Biochemist: A glutamate in a short, glycine-rich loop marks this site on the acyl-coenzyme A thioesterase THEM4.

The target sequence is: MKTLNKDYQSTFLQSVFDVTVHLNGDVLEADVTFHAKHEGPPGHAHGGSIATVLDEMMGTLAWASGHKAVAGRLSVDYRQPVPLEVPHRVTCRIDERRGRKVFISADLLGPEGQVRAQSEGIFFDLGEDFHALREKAEAARQDTA

The starting antibody Fv is: VH: QVQLQQSGPELVRPGASVKMSCKASGYTFTDYVMHWVKQRPGQALEWIGMILPTRDFSTLNQKFRGKATLNVDKSSNTAYMQLSSLTSEDSAVYYCARSGGSVGYWGQGTTLTVSS VL: DIQMTQSPASLSASVGETVTITCRASENIKNLLTWYQQKQGKSPQLLVYNVNNLAEGVPSRFSGSGSGTQFSLKINSLQPEDFGGYFCQHMWVYYTTFGGGTKLEVK

This is the structural model for those sequences.
Amino acid sequence: MKTLNKDYQSTFLQSVFDVTVHLNGDVLEADVTFHAKHEGPPGHAHGGSIATVLDEMMGTLAWASGHKAVAGRLSVDYRQPVPLEVPHRVTCRIDERRGRKVFISADLLGPEGQVRAQSEGIFFDLGEDFHALREKAEAARQDTA
Amino acid sequence: QVQLQQSGPELVRPGASVKMSCKASGYTFTDYVMHWVKQRPGQALEWIGMILPTRDFSTLNQKFRGKATLNVDKSSNTAYMQLSSLTSEDSAVYYCARSGGSVGYWGQGTTLTVSS
Amino acid sequence: DIQMTQSPASLSASVGETVTITCRASENIKNLLTWYQQKQGKSPQLLVYNVNNLAEGVPSRFSGSGSGTQFSLKINSLQPEDFGGYFCQHMWVYYTTFGGGTKLEVK
């Protein structure tokens, strides 16, 4: 198992969450710990924090696998509460590629083997269209400066 | 009460395959991963892999890639392990386990004997 | 992968003696260290979890200690039922590794 280069991790993920990402073939795994700033229910991670980490990990796997993709759909099943300050693990894999669609699933696992949350996502590989999107965004920022 | 009930002993020929089972009760089967462990007579425990019951997804120890296949049947709360291309080195007791932190639930073991 | 080195591999002792078994992890595993007892022909039984917490029903003559990479299981005043196998285990969320085991035999 190999720690993933920071170039594959978003600035958003790195600045908000305590996450270390590992790539093992076509499976992405990550160590994650939620802290007080991620709290939802007392002593536990907010569902939005959980969803963000799962979405970011699935997106990271898509990019690390050569897909310049954006999320089209995210589904999260919250199965057990996630206590703060307790190390967790995300496992993430590509289930299927179908045209431009990349189907990805992820699981958040607790230290005693608990299945805390599960997600599925459909990611759309933009290919050449991603470059055009990035150019439009860069132009828009310069217009407002 | 958490219980892991494993299938009975197996006597098989080299080159064959075998499938053994681990039936879980006393907890929600899909809420926890399941581990498989090998122990040859008089030897240390050896981790084979784990399976995530909700997705039938598994991670294997590199040593067991191509040797072991892990599956589940959620409707019967049963985990399965298949071992292929059997040799005498595969003769061992095999355990399923749900363990970590303050919990240590193990099946009774399935003895596999591979004899020519 | 993390490797667990357990010592000694075998140990002879008399009833009433105090013995210590050690495990070394190849890297820092914090407090993620578990001890099991395994009697011959039986599945492992949980003794100590998270380094120093006794499992339910485990006698107080058992104690665990250590942190980081060095861990010990101590058995004070051995009883006849304490002879058998002992294993350490590192369990980190997604995989596990075992020490090589210690066979504790009556002298």
């Amino acid at each position: 198992m190999k720690t993933l280069n920071k170039d594959y991790q978003s600035t958003f993920l790195q600045s908000v969450f305590d996450v270390t990402v590992h790539l093992n073939g076509d499976v992405l795994e990550a160590d994650v710990t939620f802290h007080a700033k991620h709290e939802g229910p007392p002593g536990h991670a907010h569902g939005g924090s959980i969803a963000t980490v799962l979405d970011e990990m699935m997106g990271t796997l898509a990019w690390a696998s050569g897909h310049k993709a954006v999320a089209g759909r995210l589904s999260v099943d919250y199965r057990q509460p996630v206590p703060l300050e307790v190390p967790h693990r995300v496992t993430c894999r590509i289930d299927e590629r179908r045209g431009r669609k990349v189907f990805i699933s992820a699981d958040l696992l607790g230290p005693e083997g608990q299945v805390r949350a599960q997600s599925e996502g459909i990611f759309f590989d933009l290919g050449e269209d991603f470059h055009a999107l990035r150019e439009k965004a860069e132009a828009a920022r310069q217009d407002t400066a | 009460q958490v219980q892991l009930q494993q299938s009975g002993p197996e006597l098989v020929r080299p080159g064959a395959s075998v499938k053994m089972s681990c039936k879980a009760s006393g907890y929600t089967f899909t809420d926890y991963v399941m581990h498989w462990v090998k122990q040859r007579p008089g030897q240390a425990l050896e981790w084979i892999g784990m399976i995530l019951p909700t997705r039938d997804f598994s991670t294997l120890n590199q040593k067991f890639r191509g040797k072991a296949t892990l599956n589940v049947d959620k409707s019967s709360n049963t985990a399965y392990m298949q071992l292929s291309s059997l040799t005498s080195e595969d003769s061992a007791v095999y355990y399923c386990a749900r363990s970590g932190g303050s919990v240590g639930y193990w099946g009774q073991g399935t003895t596999l004997t591979v004899s020519s | 992968d993390i490797q667990m080195t357990q010592s000694p591999a075998s140990l002879s002792a008399s009833v009433g003696e105090t013995v210590t078994i050690t495990c070394r992890a190849s890297e820092n595993i914090k407090n993620l260290l578990t001890w099991y007892q395994q009697k011959q022909g039986k599945s492992p039984q949980l003794l100590v979890y998270n380094v120093n917490n006794l499992a339910e029903g485990v006698p107080s003559r058992f104690s665990g200690s250590g942190s980081g990479t060095q861990f010990s299981l101590k058995i004070n005043s051995l009883q006849p039922e304490d002879f058998g196998g002992y294993f350490c285990q590192h369990m980190w969320v997604y995989y596990t590794t075992f020490g090589g085991g210690t066979k504790l035999e009556v002298k």

How should I read the results?

Structural biologist: Every structure and binding effect here is computed, not measured. HC and LC mark the antibody's heavy and light chains, and residues without either label belong to the target. Numbering is sequential along each chain, with no antibody scheme.

Biochemist: Should HC Gly101Asp be considered a downgrade from the start?

Structural biologist: No, it is a predicted upgrade and becomes the working design. The CDR-H3 glycine only grazes target Glu112. The aspartate hydrogen-bonds to Gln114 and forms a salt bridge with Arg116, which probably outweighs sitting near the negative Glu112. HC His35, HC Ser99 and LC Leu32 also gain contacts with the target loop.

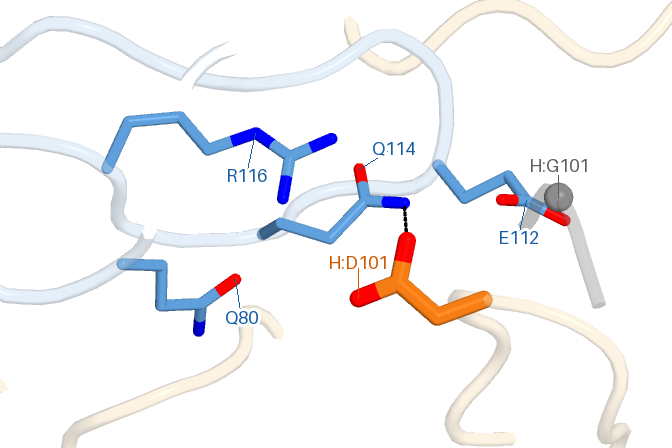
HC Gly101Asp, with the old binder laid onto the new pose, shows the old residue in gray, the new in orange and target Glu112, Gln114 and Arg116 in blue. Throughout, dashed lines are the polar contacts of just the one model drawn; the description keeps to bonds found in a majority of the models.

Biochemist: Would LC Trp92Glu + LC Tyr94Phe strengthen the grip?

Structural biologist: No, the predicted grip is far weaker. In CDR-L3, the tryptophan lies against Pro87, His88, Arg89 and Pro111, and the tyrosine against Met1, Glu29 and Arg89. The variant cannot be placed reliably. Trading a broad ring for a charge is a plausible cause, but this step doesn't separate the mutations.

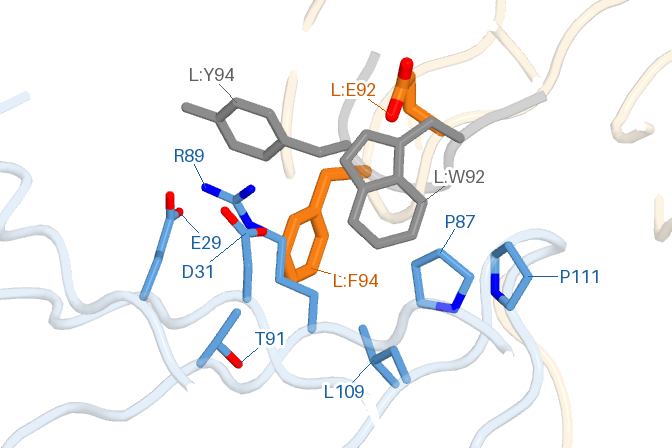
LC Trp92Glu + LC Tyr94Phe is shown with target Glu29, Pro87, Arg89 and Pro111.

Biochemist: Is LC Trp92Phe a gain, a loss or neutral?

Structural biologist: A predicted loss. Phenylalanine keeps Pro87, Arg89 and Pro111 but no longer reaches His88. Contacts shift elsewhere too, and HC His35 loses its hydrogen bond to the Glu112 backbone. The smaller ring may seat the antibody differently.

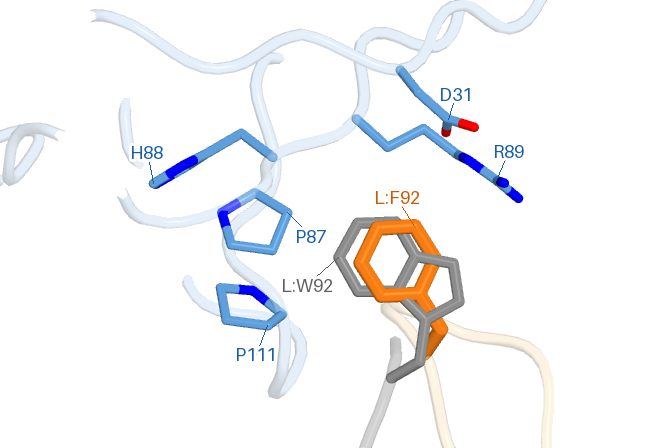
LC Trp92Phe is shown with target Pro87, His88, Arg89 and Pro111.

Biochemist: Can HC Arg55Pro be regarded as beneficial?

Structural biologist: No, it is predicted to be severely detrimental. This CDR-H2 arginine, though near the positive Arg93, forms salt bridges with Asp107 and Glu120 and hydrogen-bonds to the Ala106 backbone. The variant has no dependable pose. Proline offers neither charge nor a hydrogen-bond donor, and might also distort the loop.

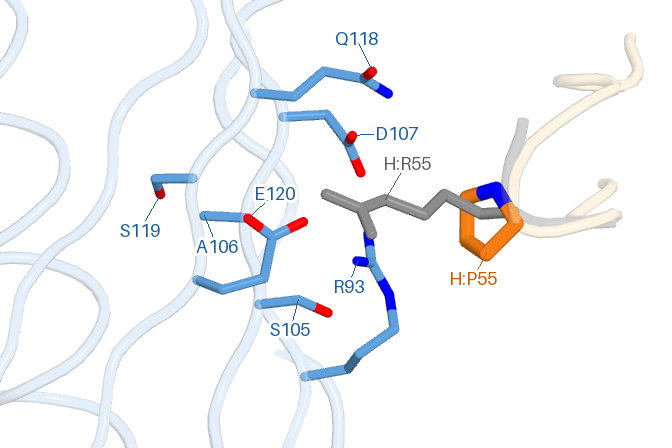
HC Arg55Pro is laid onto the earlier pose beside target Arg93, Ala106, Asp107 and Glu120.

Biochemist: Any binding penalty from HC Thr30Tyr + LC Trp92Phe?

Structural biologist: Yes, a computed penalty. In CDR-H1, tyrosine replaces threonine's hydrogen bond to Arg79 with packing. The phenylalanine keeps all the tryptophan's partners this time, but the HC His35 bond goes again. Since LC Trp92Phe loses on its own, the tyrosine's share is unclear.

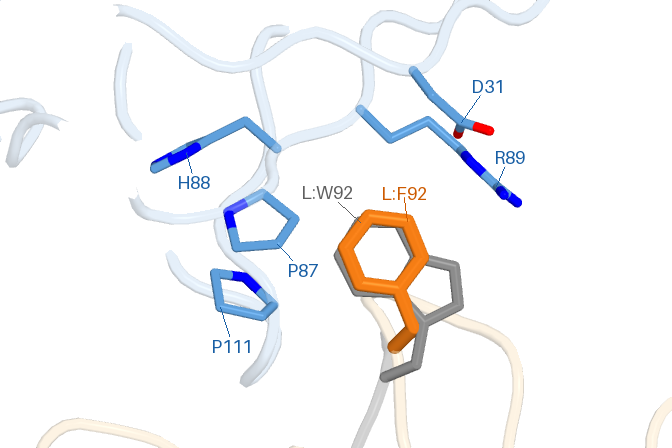
The LC Trp92Phe part of the pair is shown with target Pro87, His88, Arg89 and Pro111.

Biochemist: Is LC Tyr94Asn a downgrade from the working design?

Structural biologist: No, a predicted upgrade, and it is carried forward. Tyrosine touches Met1, Glu29 and Arg89, whereas asparagine touches only Arg89. The contacts don't explain the gain, though a small polar group may suit these charged surroundings better than a bulky ring.

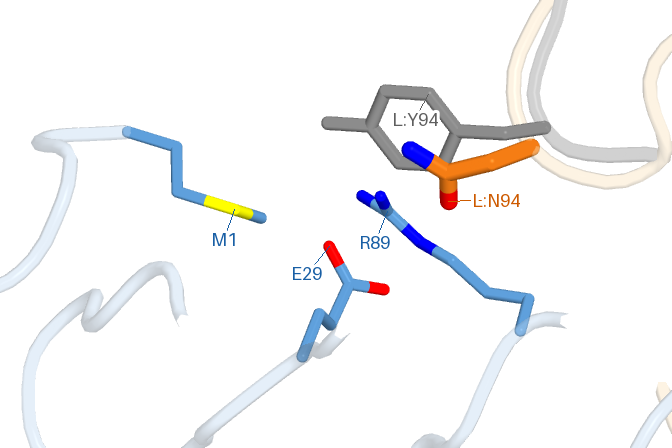
LC Tyr94Asn is shown with target Met1, Glu29 and Arg89.

Biochemist: Would HC Asp31Ser tighten the hold?

Structural biologist: No, it weakens the modelled hold. Serine preserves this CDR-H1 position's backbone hydrogen bonds to Gln80 and Val115, but gives up the salt bridge with Arg79. That lost charge pair is the likely cost.

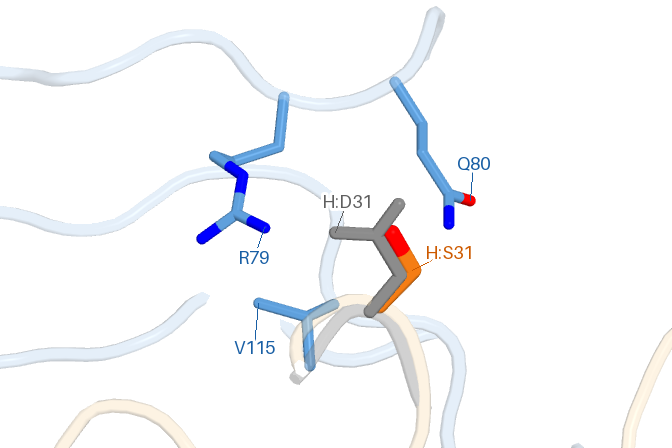
HC Asp31Ser is shown with target Arg79, Gln80 and Val115.

Biochemist: With LC Asn94 in place, how would you label LC Trp92Phe: gain, loss or neutral?

Structural biologist: A computed loss. Both rings touch the same target residues, but LC Lys30 and LC Leu32 come away from Pro87, and HC His35 loses its bond. Tryptophan's bulk may help hold the surrounding contacts in place.

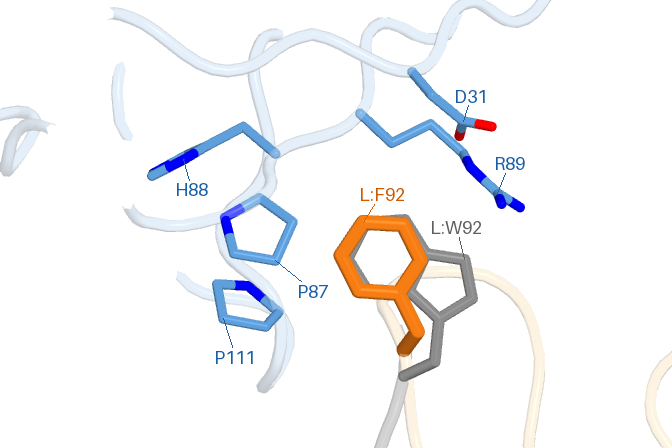
LC Trp92Phe is shown beside target Pro87, His88, Arg89 and Pro111.

Biochemist: Does HC Asp31Ser + HC Ser102Gly count as beneficial?

Structural biologist: Yes, it is predicted to be beneficial, and both mutations join the working design. HC Ser31 again keeps the backbone bonds and lacks the Arg79 salt bridge. Because that mutation alone loses on the same background, the benefit points to HC Gly102, at least in this pairing. Neither serine nor glycine there holds a lasting target contact, so the contacts give no reason. Glycine might let CDR-H3 adopt a more comfortable shape.

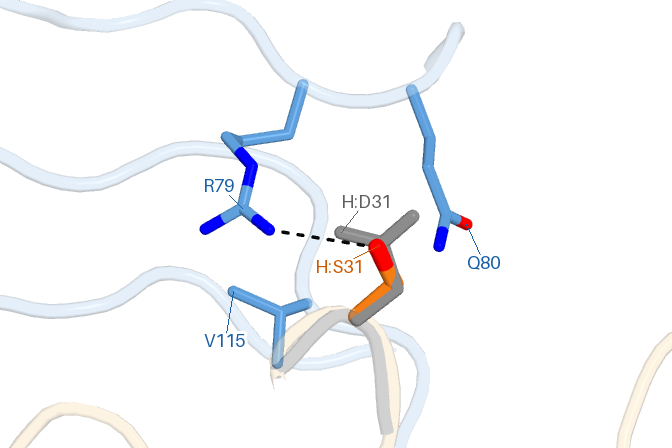
The HC Asp31Ser part of the pair is shown with target Arg79, Gln80 and Val115.

Biochemist: Is there a penalty for HC Ser99Ala?

Structural biologist: None is predicted, and no bonus either, so serine stays. Both side chains rest against Glu112 from CDR-H3, suggesting that the hydroxyl adds little.

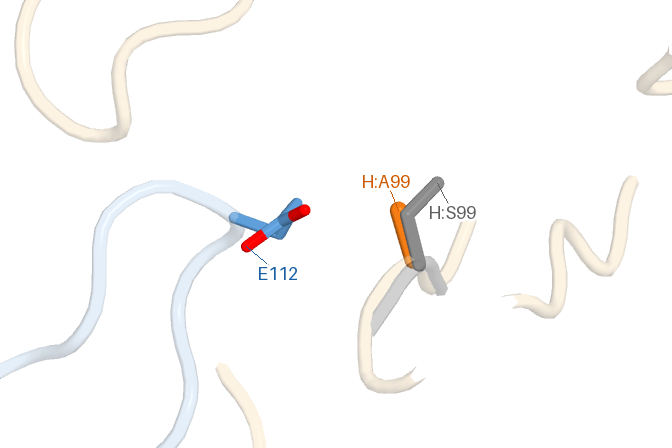
HC Ser99Ala is shown with target Glu112.

Biochemist: On the present working design, should LC Trp92Phe be considered a downgrade?

Structural biologist: Yes, a predicted downgrade. Phenylalanine keeps the tryptophan's partners and adds target Asp31, while LC Asn94 gains a hydrogen bond to Arg89. However, HC Phe57 leaves Thr91 and LC Val93 leaves Gly113. Touching more residues apparently doesn't replace the larger ring's fit.

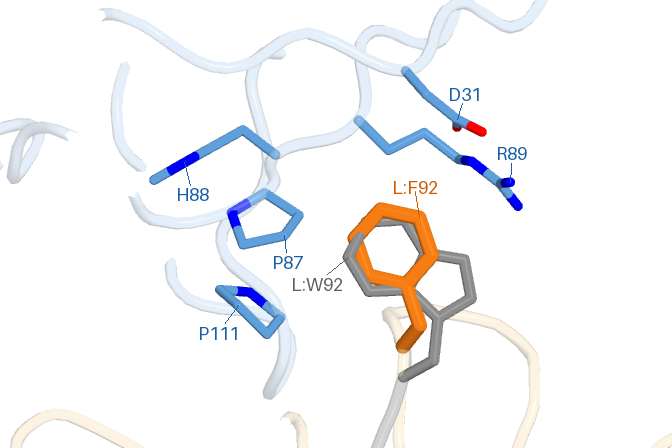
LC Trp92Phe is shown with target Asp31, Pro87, His88, Arg89 and Pro111.

Biochemist: Would HC Phe57Lys strengthen binding?

Structural biologist: No, predicted binding stays roughly where it is, and the mutation isn't kept. The CDR-H2 phenylalanine leans on Thr91, while lysine finds no consistent partner. That packing seems to contribute little.

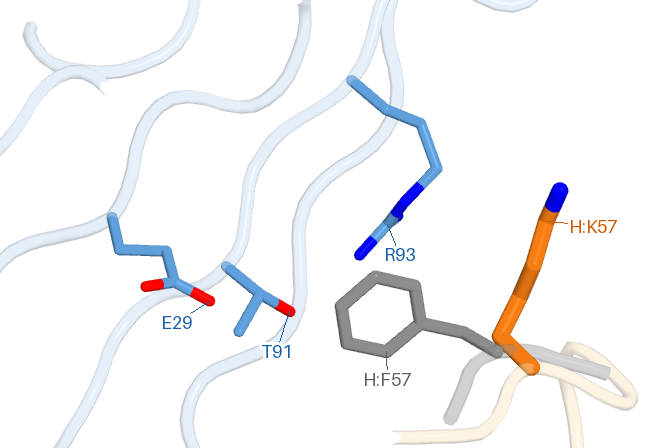
HC Phe57Lys is shown with target Glu29, Thr91 and Arg93.

Biochemist: Gain, loss or neutral for HC Ser99Ala + LC Tyr95Ser?

Structural biologist: Neutral in the prediction, so the working design stands. Alanine meets Glu112 as serine does, and neither residue at LC position 95 steadily engages the target, which may be why so little changes.

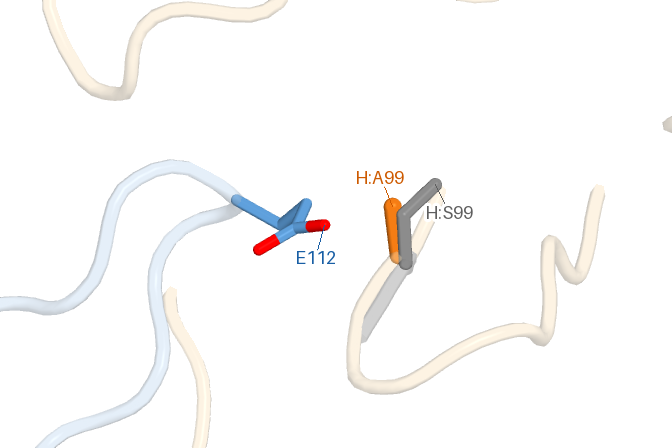
The HC Ser99Ala part of the pair is shown with target Glu112.

Biochemist: Can HC Arg55Asn be called beneficial for engaging the target?

Structural biologist: No, it is computed to be detrimental. Arginine pairs with Asp107 and Glu120 and bonds to the backbones of Ala106 and Ser119. Asparagine merely brushes Arg93 and Asp107. It removes the like charge near Arg93, but presumably lacks the reach and charge to replace that network.

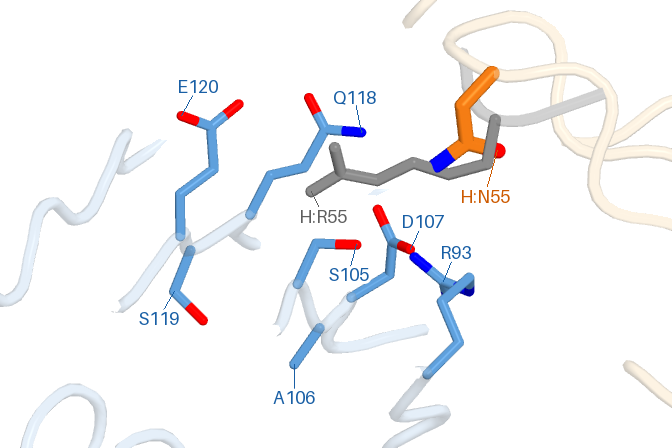
HC Arg55Asn is shown with target Arg93, Ala106, Asp107, Ser119 and Glu120.

Biochemist: Does HC Tyr32His carry a penalty?

Structural biologist: Neither a penalty nor a bonus is predicted, so tyrosine stays. Both rings lie against Gln114 from CDR-H1, and either seems adequate.

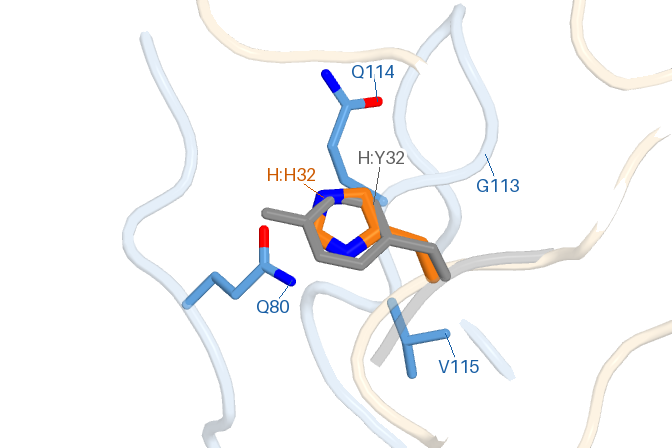
HC Tyr32His is shown with target Gln80, Gly113, Gln114 and Val115.

Biochemist: Which design comes out best overall?

Structural biologist: The one carrying HC Asp31Ser + HC Gly101Asp + HC Ser102Gly + LC Tyr94Asn. It is predicted to bind far better than the start, with a confidently modelled interface.

Its sequence is: VH: QVQLQQSGPELVRPGASVKMSCKASGYTFTSYVMHWVKQRPGQALEWIGMILPTRDFSTLNQKFRGKATLNVDKSSNTAYMQLSSLTSEDSAVYYCARSGDGVGYWGQGTTLTVSS VL: DIQMTQSPASLSASVGETVTITCRASENIKNLLTWYQQKQGKSPQLLVYNVNNLAEGVPSRFSGSGSGTQFSLKINSLQPEDFGGYFCQHMWVNYTTFGGGTKLEVK

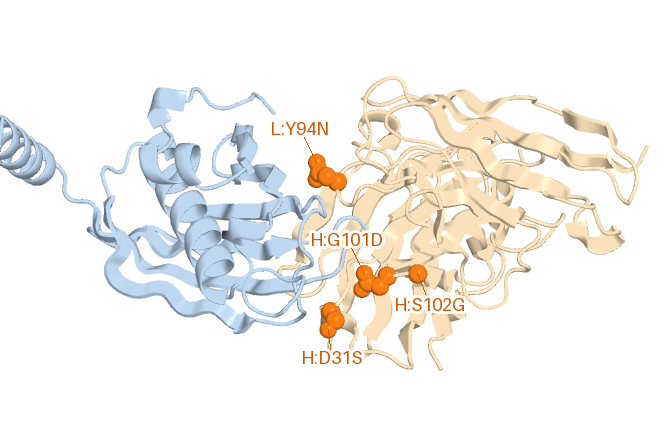
The final complex shows the target in pale blue and the binder in pale orange, with side chains that differ from the start as orange spheres.

Biochemist: So what does this target want from a binder?

Structural biologist: The predictions favor three anchors. HC Arg55 supplies a long, positive side chain for Asp107 and Glu120. HC Asp101 supplies a carboxylate for Gln114 and Arg116. LC Trp92 spreads a large aromatic ring across Pro87, His88, Arg89 and Pro111. Around them, backbone hydrogen bonds from HC Ser31, HC Val33 and LC Val93 hold the target loop at Val115, Gly113 and Pro111.

They also favor asparagine over tyrosine at LC 94, and glycine at HC 102 alongside HC Ser31. HC positions 32, 57 and 99 and LC 95 tolerate the substitutions tried, without gain. They argue against replacing HC Arg55 with a short, neutral residue, shrinking LC Trp92 even to phenylalanine, or giving up the Arg79 salt bridge without the accompanying glycine.